# Tuning a minibinder against a tail fiber assembly protein

The starting design is a 92-residue minibinder that lays one strand alongside a strand of its target, a tail fiber assembly protein from Enterobacteriaceae, and rests a helix on the neighbouring surface. All structures and binding effects here come from computation, not measurement.

Target sequence: MVNIKNFTPGNPKTPEQLELANKHRVLFLFSEDGQEWYEAQKQFAADTIKFSYDSDGVIRSISRDVSALWPVNMSVAEVADTTANREWISAAAGGLMVRTL

Starting binder: DEKWVEIIEIIVDPKGFGKKVFTFNSKSSTKEKREKYLKEYLDNLREQFKNNIFKIKIIPRSNSEELKKIAEEIKKFIEEEYGDIIESIKIE

On the binder's second strand, V21, T23 and N25 make backbone hydrogen bonds with target A68, R60 and A93, respectively. On its first helix, Y37 lies against target V58, R60 and G94, and E40 forms a salt bridge with R60. Binder K20, L45, Q48 and F49 gather around target W70.

Mutations always refer to the binder. Each variant is built on the running best, initially this design.

## 1. D1→E + K33→H + Y37→Q

With these mutations, the binder is expected to bind far less tightly. D1 and K33 only graze the target, whereas Y37 covers target V58, R60 and G94. Trading its ring for a polar amide is a plausible cause, but the variant has no reliable pose to inspect.

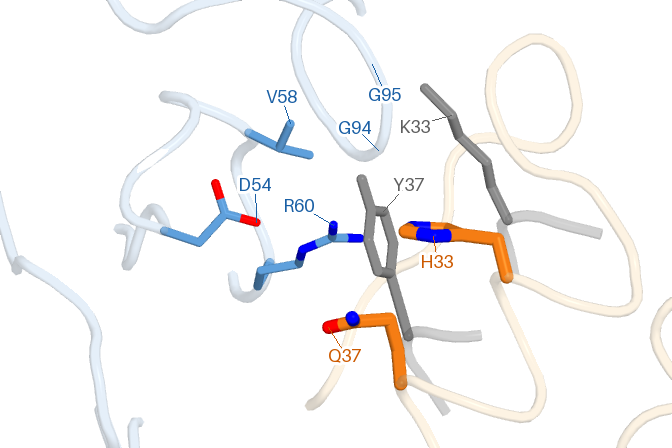
Y37→Q and K33→H near target V58, R60 and G94, with old side chains gray, new ones orange and target residues blue. Here and below, any dashes link polar atoms that lie close in one sampled model; the discussion ignores those that don't recur across predictions.

## 2. V21→P + N25→I + Y37→D

This trio is worth a look, because it greatly impairs predicted binding. The binder shifts to a different pose, with I25 against target R60, S61 and I62. P21 loses the backbone pairing with target A68, plausibly because proline has no amide hydrogen to donate. D37 pairs with target R60 but also sits near the like-charged target D54.

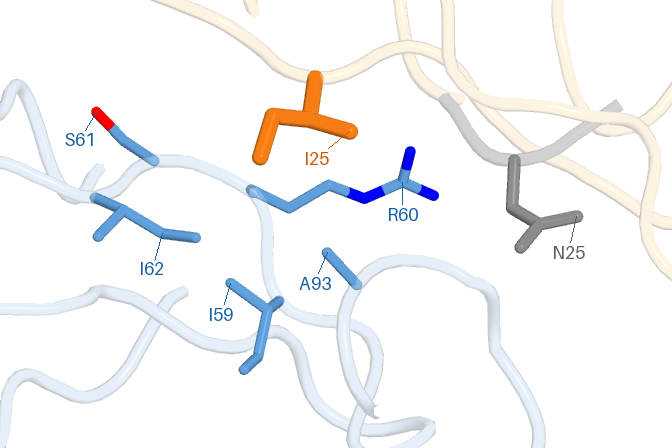
N25→I near target R60, S61, I62 and A93, with the old binder laid onto the new pose.

## 3. D13→N + Y37→D + Q48→F

This combination sharply weakens predicted affinity. No dependable pose emerges. D13 has no steady contact to lose, so suspicion falls on the helix: aspartate removes the Y37 ring, and phenylalanine's side chain cannot hydrogen-bond to target W70 as Q48 does.

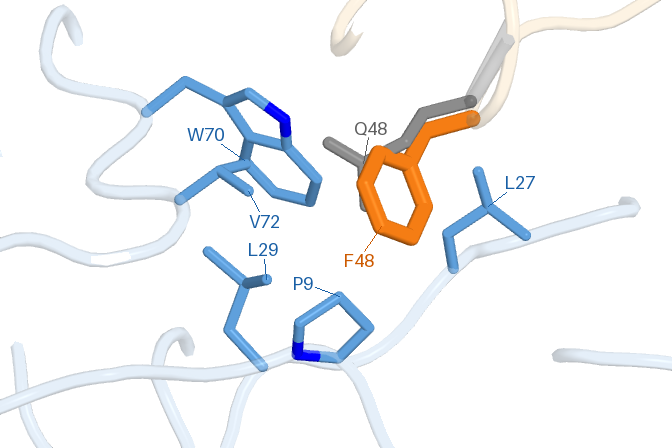
Q48→F near target P9, L27 and W70.

## 4. D1→V + F24→N + F49→Y

Against the running best, this variant's computed affinity is far lower. D1 and F24 only brush the target, while F49 nestles against target L27 and W70. An added hydroxyl may suit that greasy spot poorly, though without a trustworthy pose the cause stays open.

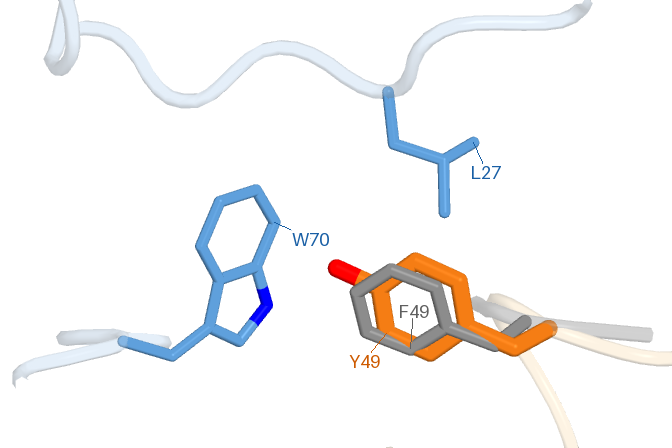
F49→Y beside target L27 and W70, with the variant laid onto the earlier pose.

## 5. N25→Y + Q48→N + F49→D

With these changes, the binder is expected to hold on much more weakly. It cannot be placed with confidence. Tyrosine may crowd the spot where N25 meets target S90 and A93, asparagine shortens the reach toward target W70, and aspartate puts a charge where F49 offers hydrophobic packing.

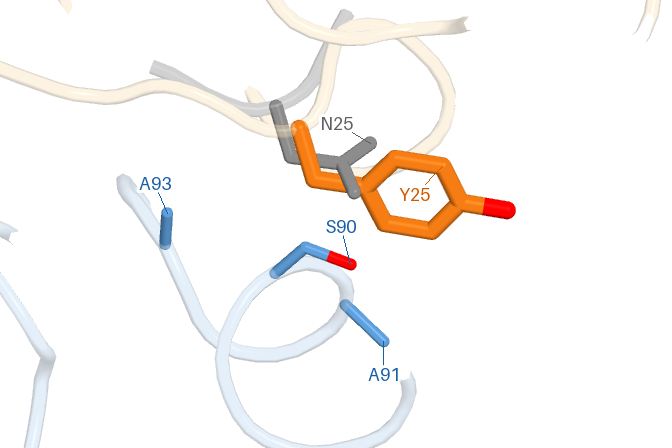
N25→Y near target S90, A91 and A93, with the variant laid onto the earlier pose.

## 6. K20→W + Y37→D + F49→L

These mutations merit a look, because they severely impair modelled binding. W20 still touches target W70, but L49 loses that contact and keeps only target L27. D37 forms a salt bridge with target R60 while giving up target V58 and G94, suggesting that a charge pair does not make up for the lost aromatic packing.

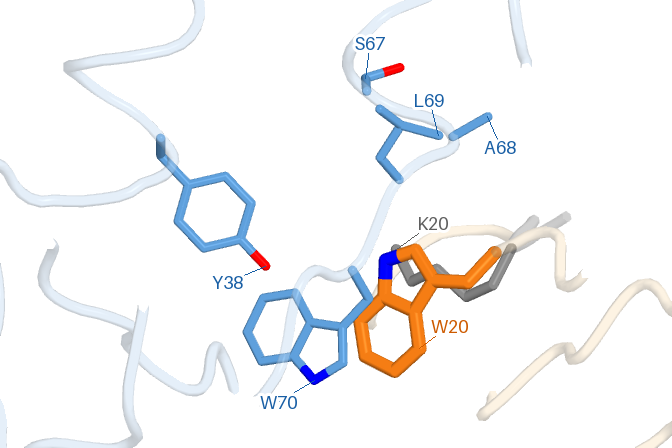
K20→W near target Y38, A68 and W70.

## 7. I7→L + I11→K + Y41→D

This set improves predicted affinity, and all three mutations are carried forward. Y41 has no steady target contact, but D41 joins binder E40 in pairing with target R60, while Y37 stays in place. L7 touches target S90 as isoleucine does, and position 11 stays off the interface. The added salt bridge is a likely contributor, though it is not tested alone.

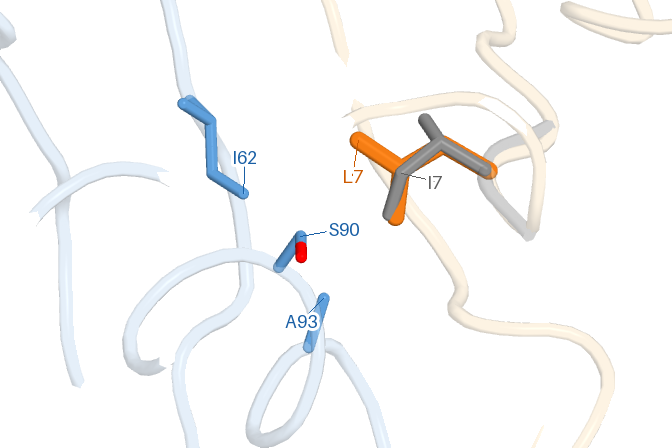
I7→L near target I62, S90 and A93.

## 8. L7→I + S29→N + N51→W

Compared with the new running best, computed affinity is lower. I7 slips off target S90, and N29 loses serine's contact with target G94. Binder N25 also loses its backbone pairing with target A93. W51 finds target R25, apparently too little to compensate.

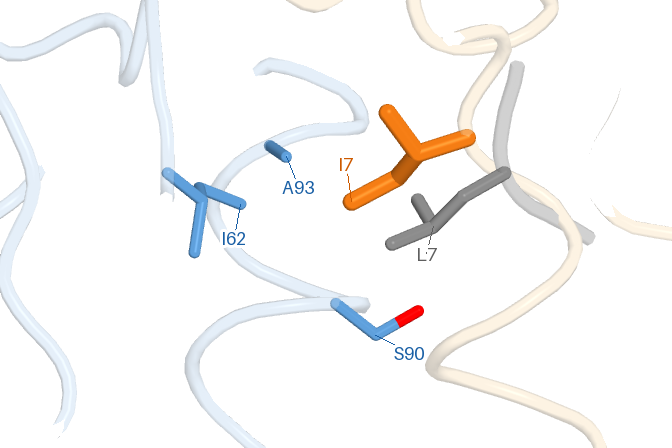
L7→I near target I62, S90 and A93.

## 9. L7→F + F17→M + Q48→R

With this trio, the binder is expected to bind far less tightly. In the running best, L7 meets target S90, F17 meets target H24 and V26, and Q48 meets target L27 and W70. Arginine's charge may be unwelcome in that last, hydrophobic patch, but there is no reliable pose to confirm it.

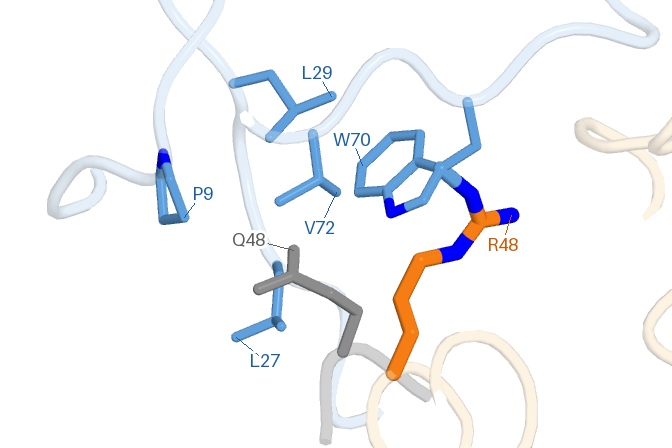
Q48→R near target P9, L27 and W70.

## 10. F22→Q + Y37→L + K50→Q

This variant is worth a look, because it leaves predicted binding about the same. L37 keeps tyrosine's contacts with target R60 and G94, though not V58. Q22 adds hydrogen bonds to target R60, and Q50 gives up only a glancing touch on target R25. Leucine may be a passable hydrophobic substitute, or Q22 may offset its cost. The running best is unchanged.

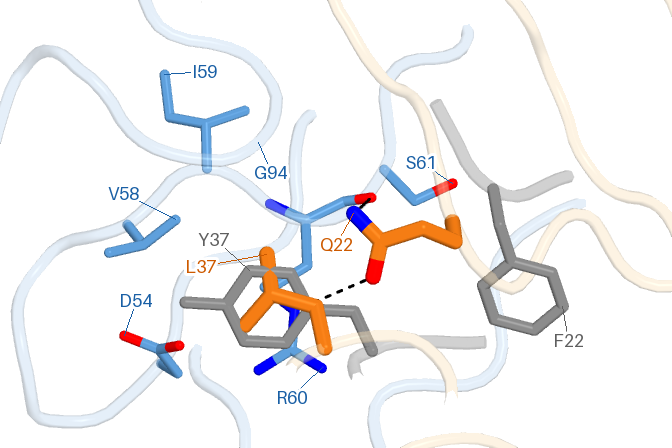
Y37→L and F22→Q near target V58, R60 and G94.

## 11. F24→V + Y37→E + Q48→W

These mutations greatly weaken predicted affinity. No convincing pose is found. F24 has little direct contact to lose, but glutamate replaces the Y37 ring with a charge, and tryptophan may be too bulky beside target L27 and W70.

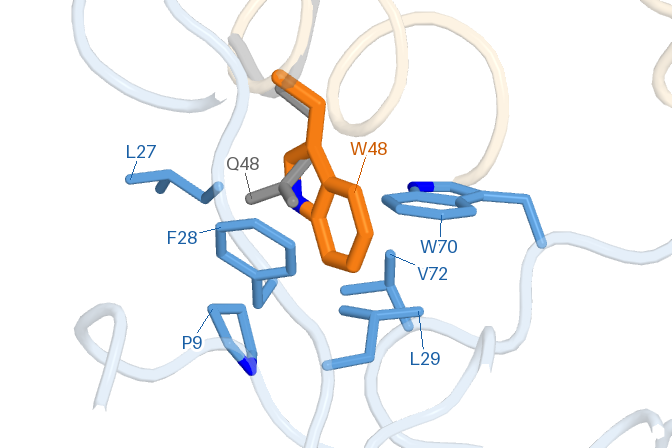
Q48→W near target L27, F28 and W70, with the variant laid onto the earlier pose.

## 12. L7→G + F17→R + N51→I

Relative to the running best, modelled affinity is lower. G7, lacking a side chain, loses target S90. R17 only skims target V26, where phenylalanine rests on both H24 and V26. Position 51 makes no steady contact either way, so lost packing at 7 and 17 is the likelier explanation.

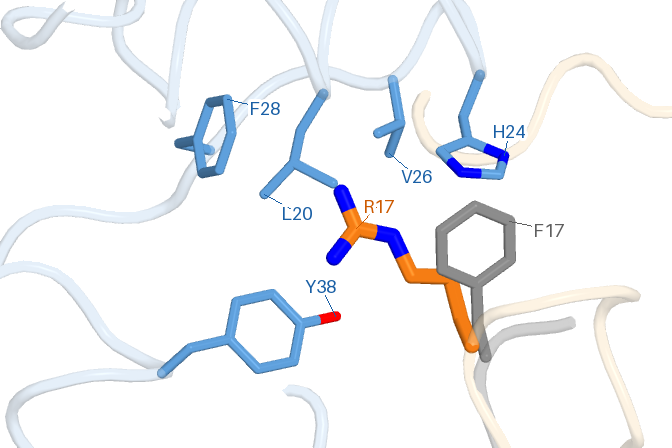
F17→R near target H24, V26 and F28.

## 13. E2→K + S28→T + Q48→M

With these mutations, the binder is expected to bind more tightly, and all three join the running best. Where Q48 touches target L27 and W70, M48 also reaches P9, F28 and L29 and pairs with the backbone of L27. A flexible, nonpolar side chain seems well suited to this patch. Nearby, binder K50 gains a backbone hydrogen bond with target R25.

T28 trades a hydrogen bond to target A93 for packing against target A91, and K2 just brushes target E87. Methionine makes the most visible difference, but the credit may be shared.

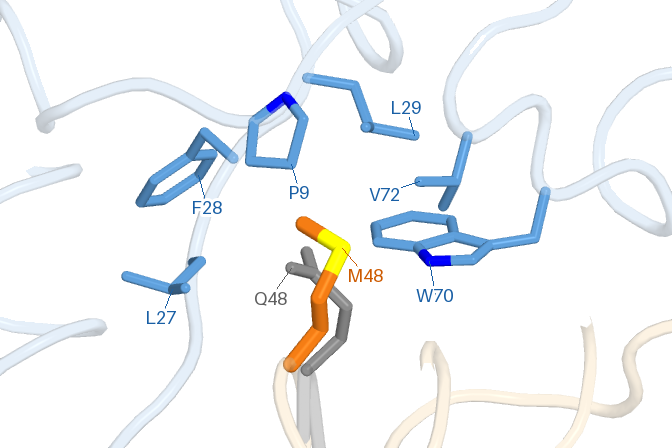
Q48→M among target P9, L27, F28, L29 and W70.

## 14. D1→V + F24→H + F49→V

This combination deserves a look, because it impairs predicted binding. In the running best, D1 forms a salt bridge with target R86, F24 lies on target G94, and F49 touches target V26 and W70. All of these are lost: V1 has no side-chain charge, H24 makes no steady contact, and V49 is probably too short.

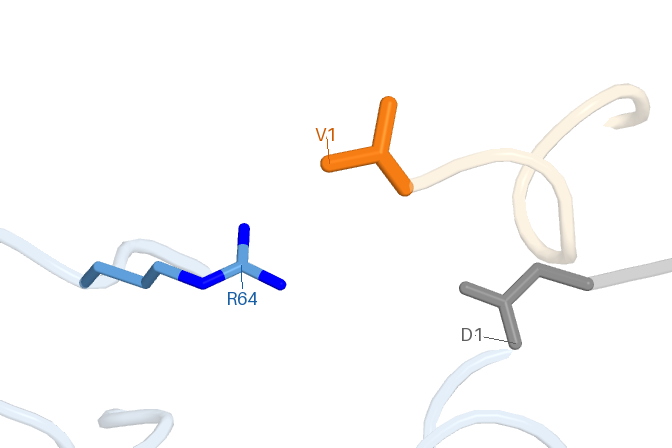
D1→V near target R64, with the old binder laid onto the new pose.

## 15. K20→I + T23→D + Y37→H

This set sharply weakens computed affinity. The variant's placement is uncertain, but each mutation alters an interface residue: K20 at target W70, T23 at target R60 and I62, and Y37 at target V58, R60 and G94. Aspartate suits strands less well than threonine and may unsettle the backbone pairing.

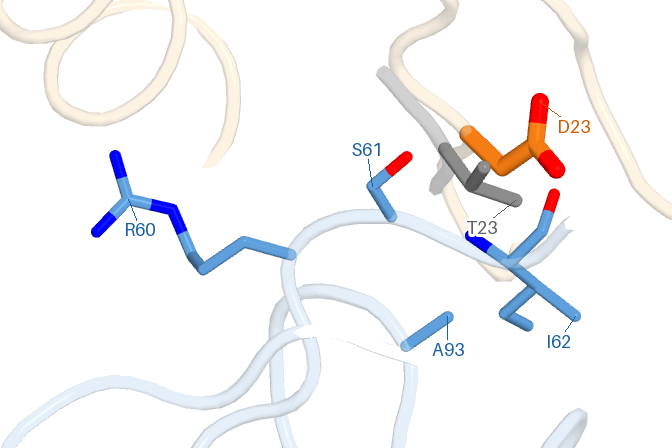
T23→D near target R60, S61 and I62, with the variant laid onto the earlier pose.

## 16. F17→Y + F24→H + L45→A

Against the running best, predicted affinity is far lower. Y17 hydrogen-bonds to the backbone of target H24 and R25 but leaves V26. H24 on the binder loses target G94, and the small A45 no longer reaches target W70. The new polar contacts seem a poor exchange for that packing.

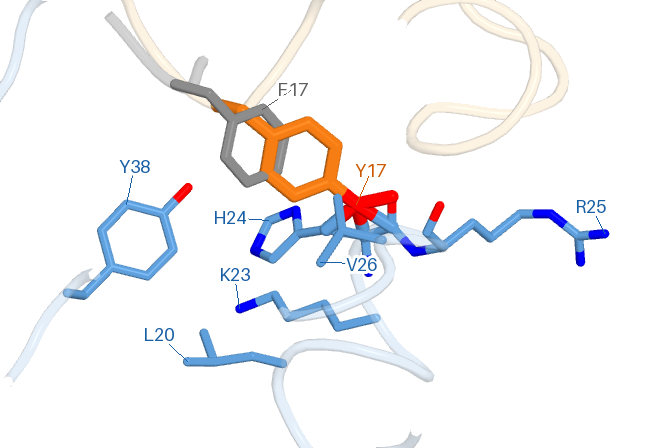
F17→Y near target H24, R25 and V26.

## 17. E9→I + K50→E + I56→V

With these changes, the binder is expected to bind far less tightly. No reliable pose emerges, and the old contacts do not explain why: E9 and I56 make no steady target contact, and K50 holds target R25 through backbone atoms that glutamate also has.

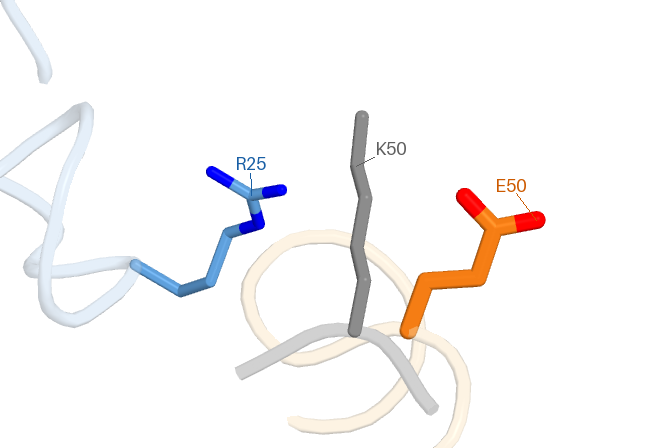
K50→E beside target R25.

## What this target wants from a binder

The best design is variant 13, which carries E2→K + I7→L + I11→K + S28→T + Y41→D + Q48→M. It is predicted to bind far better than the start, with a confidently modelled interface.

Final binder: DKKWVELIEIKVDPKGFGKKVFTFNSKTSTKEKREKYLKEDLDNLREMFKNNIFKIKIIPRSNSEELKKIAEEIKKFIEEEYGDIIESIKIE

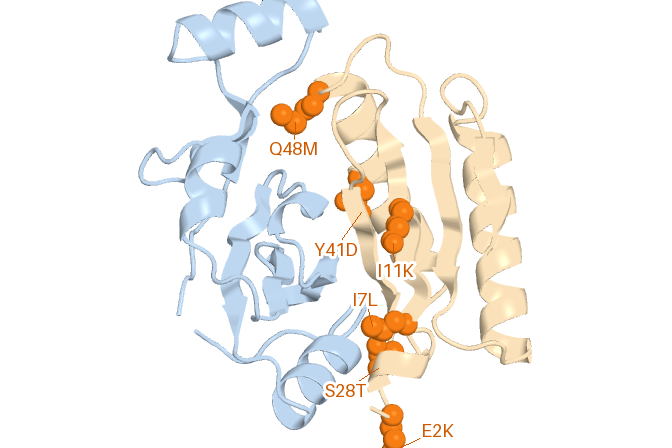
The whole final complex, with the target pale blue, the binder pale orange and side chains that differ from the start as orange spheres.

Because mutations always come in threes, lessons about single positions are inferences. The predictions favor an intact second strand, with binder V21, T23 and N25 bonding to the target backbone. Around target R60, they favor acids at binder 40 and 41, beside a packing residue at 37: tyrosine, or possibly leucine.

At the hydrophobic patch around target L27 and W70, they favor flexible methionine at binder 48, leucine at 45 and phenylalanine at 49. Binder L7, F17 and F24 supply further nonpolar contacts worth keeping.

The predictions argue against proline at binder 21, aspartate at 23, bulky replacements at 25, and acids, glutamine or histidine at 37. Variants with an aromatic residue, arginine or asparagine at 48, or smaller side chains at 45 or 49, also fare poorly. Overall, they favor adding charge pairs beside the existing hydrophobic contacts while leaving those contacts intact.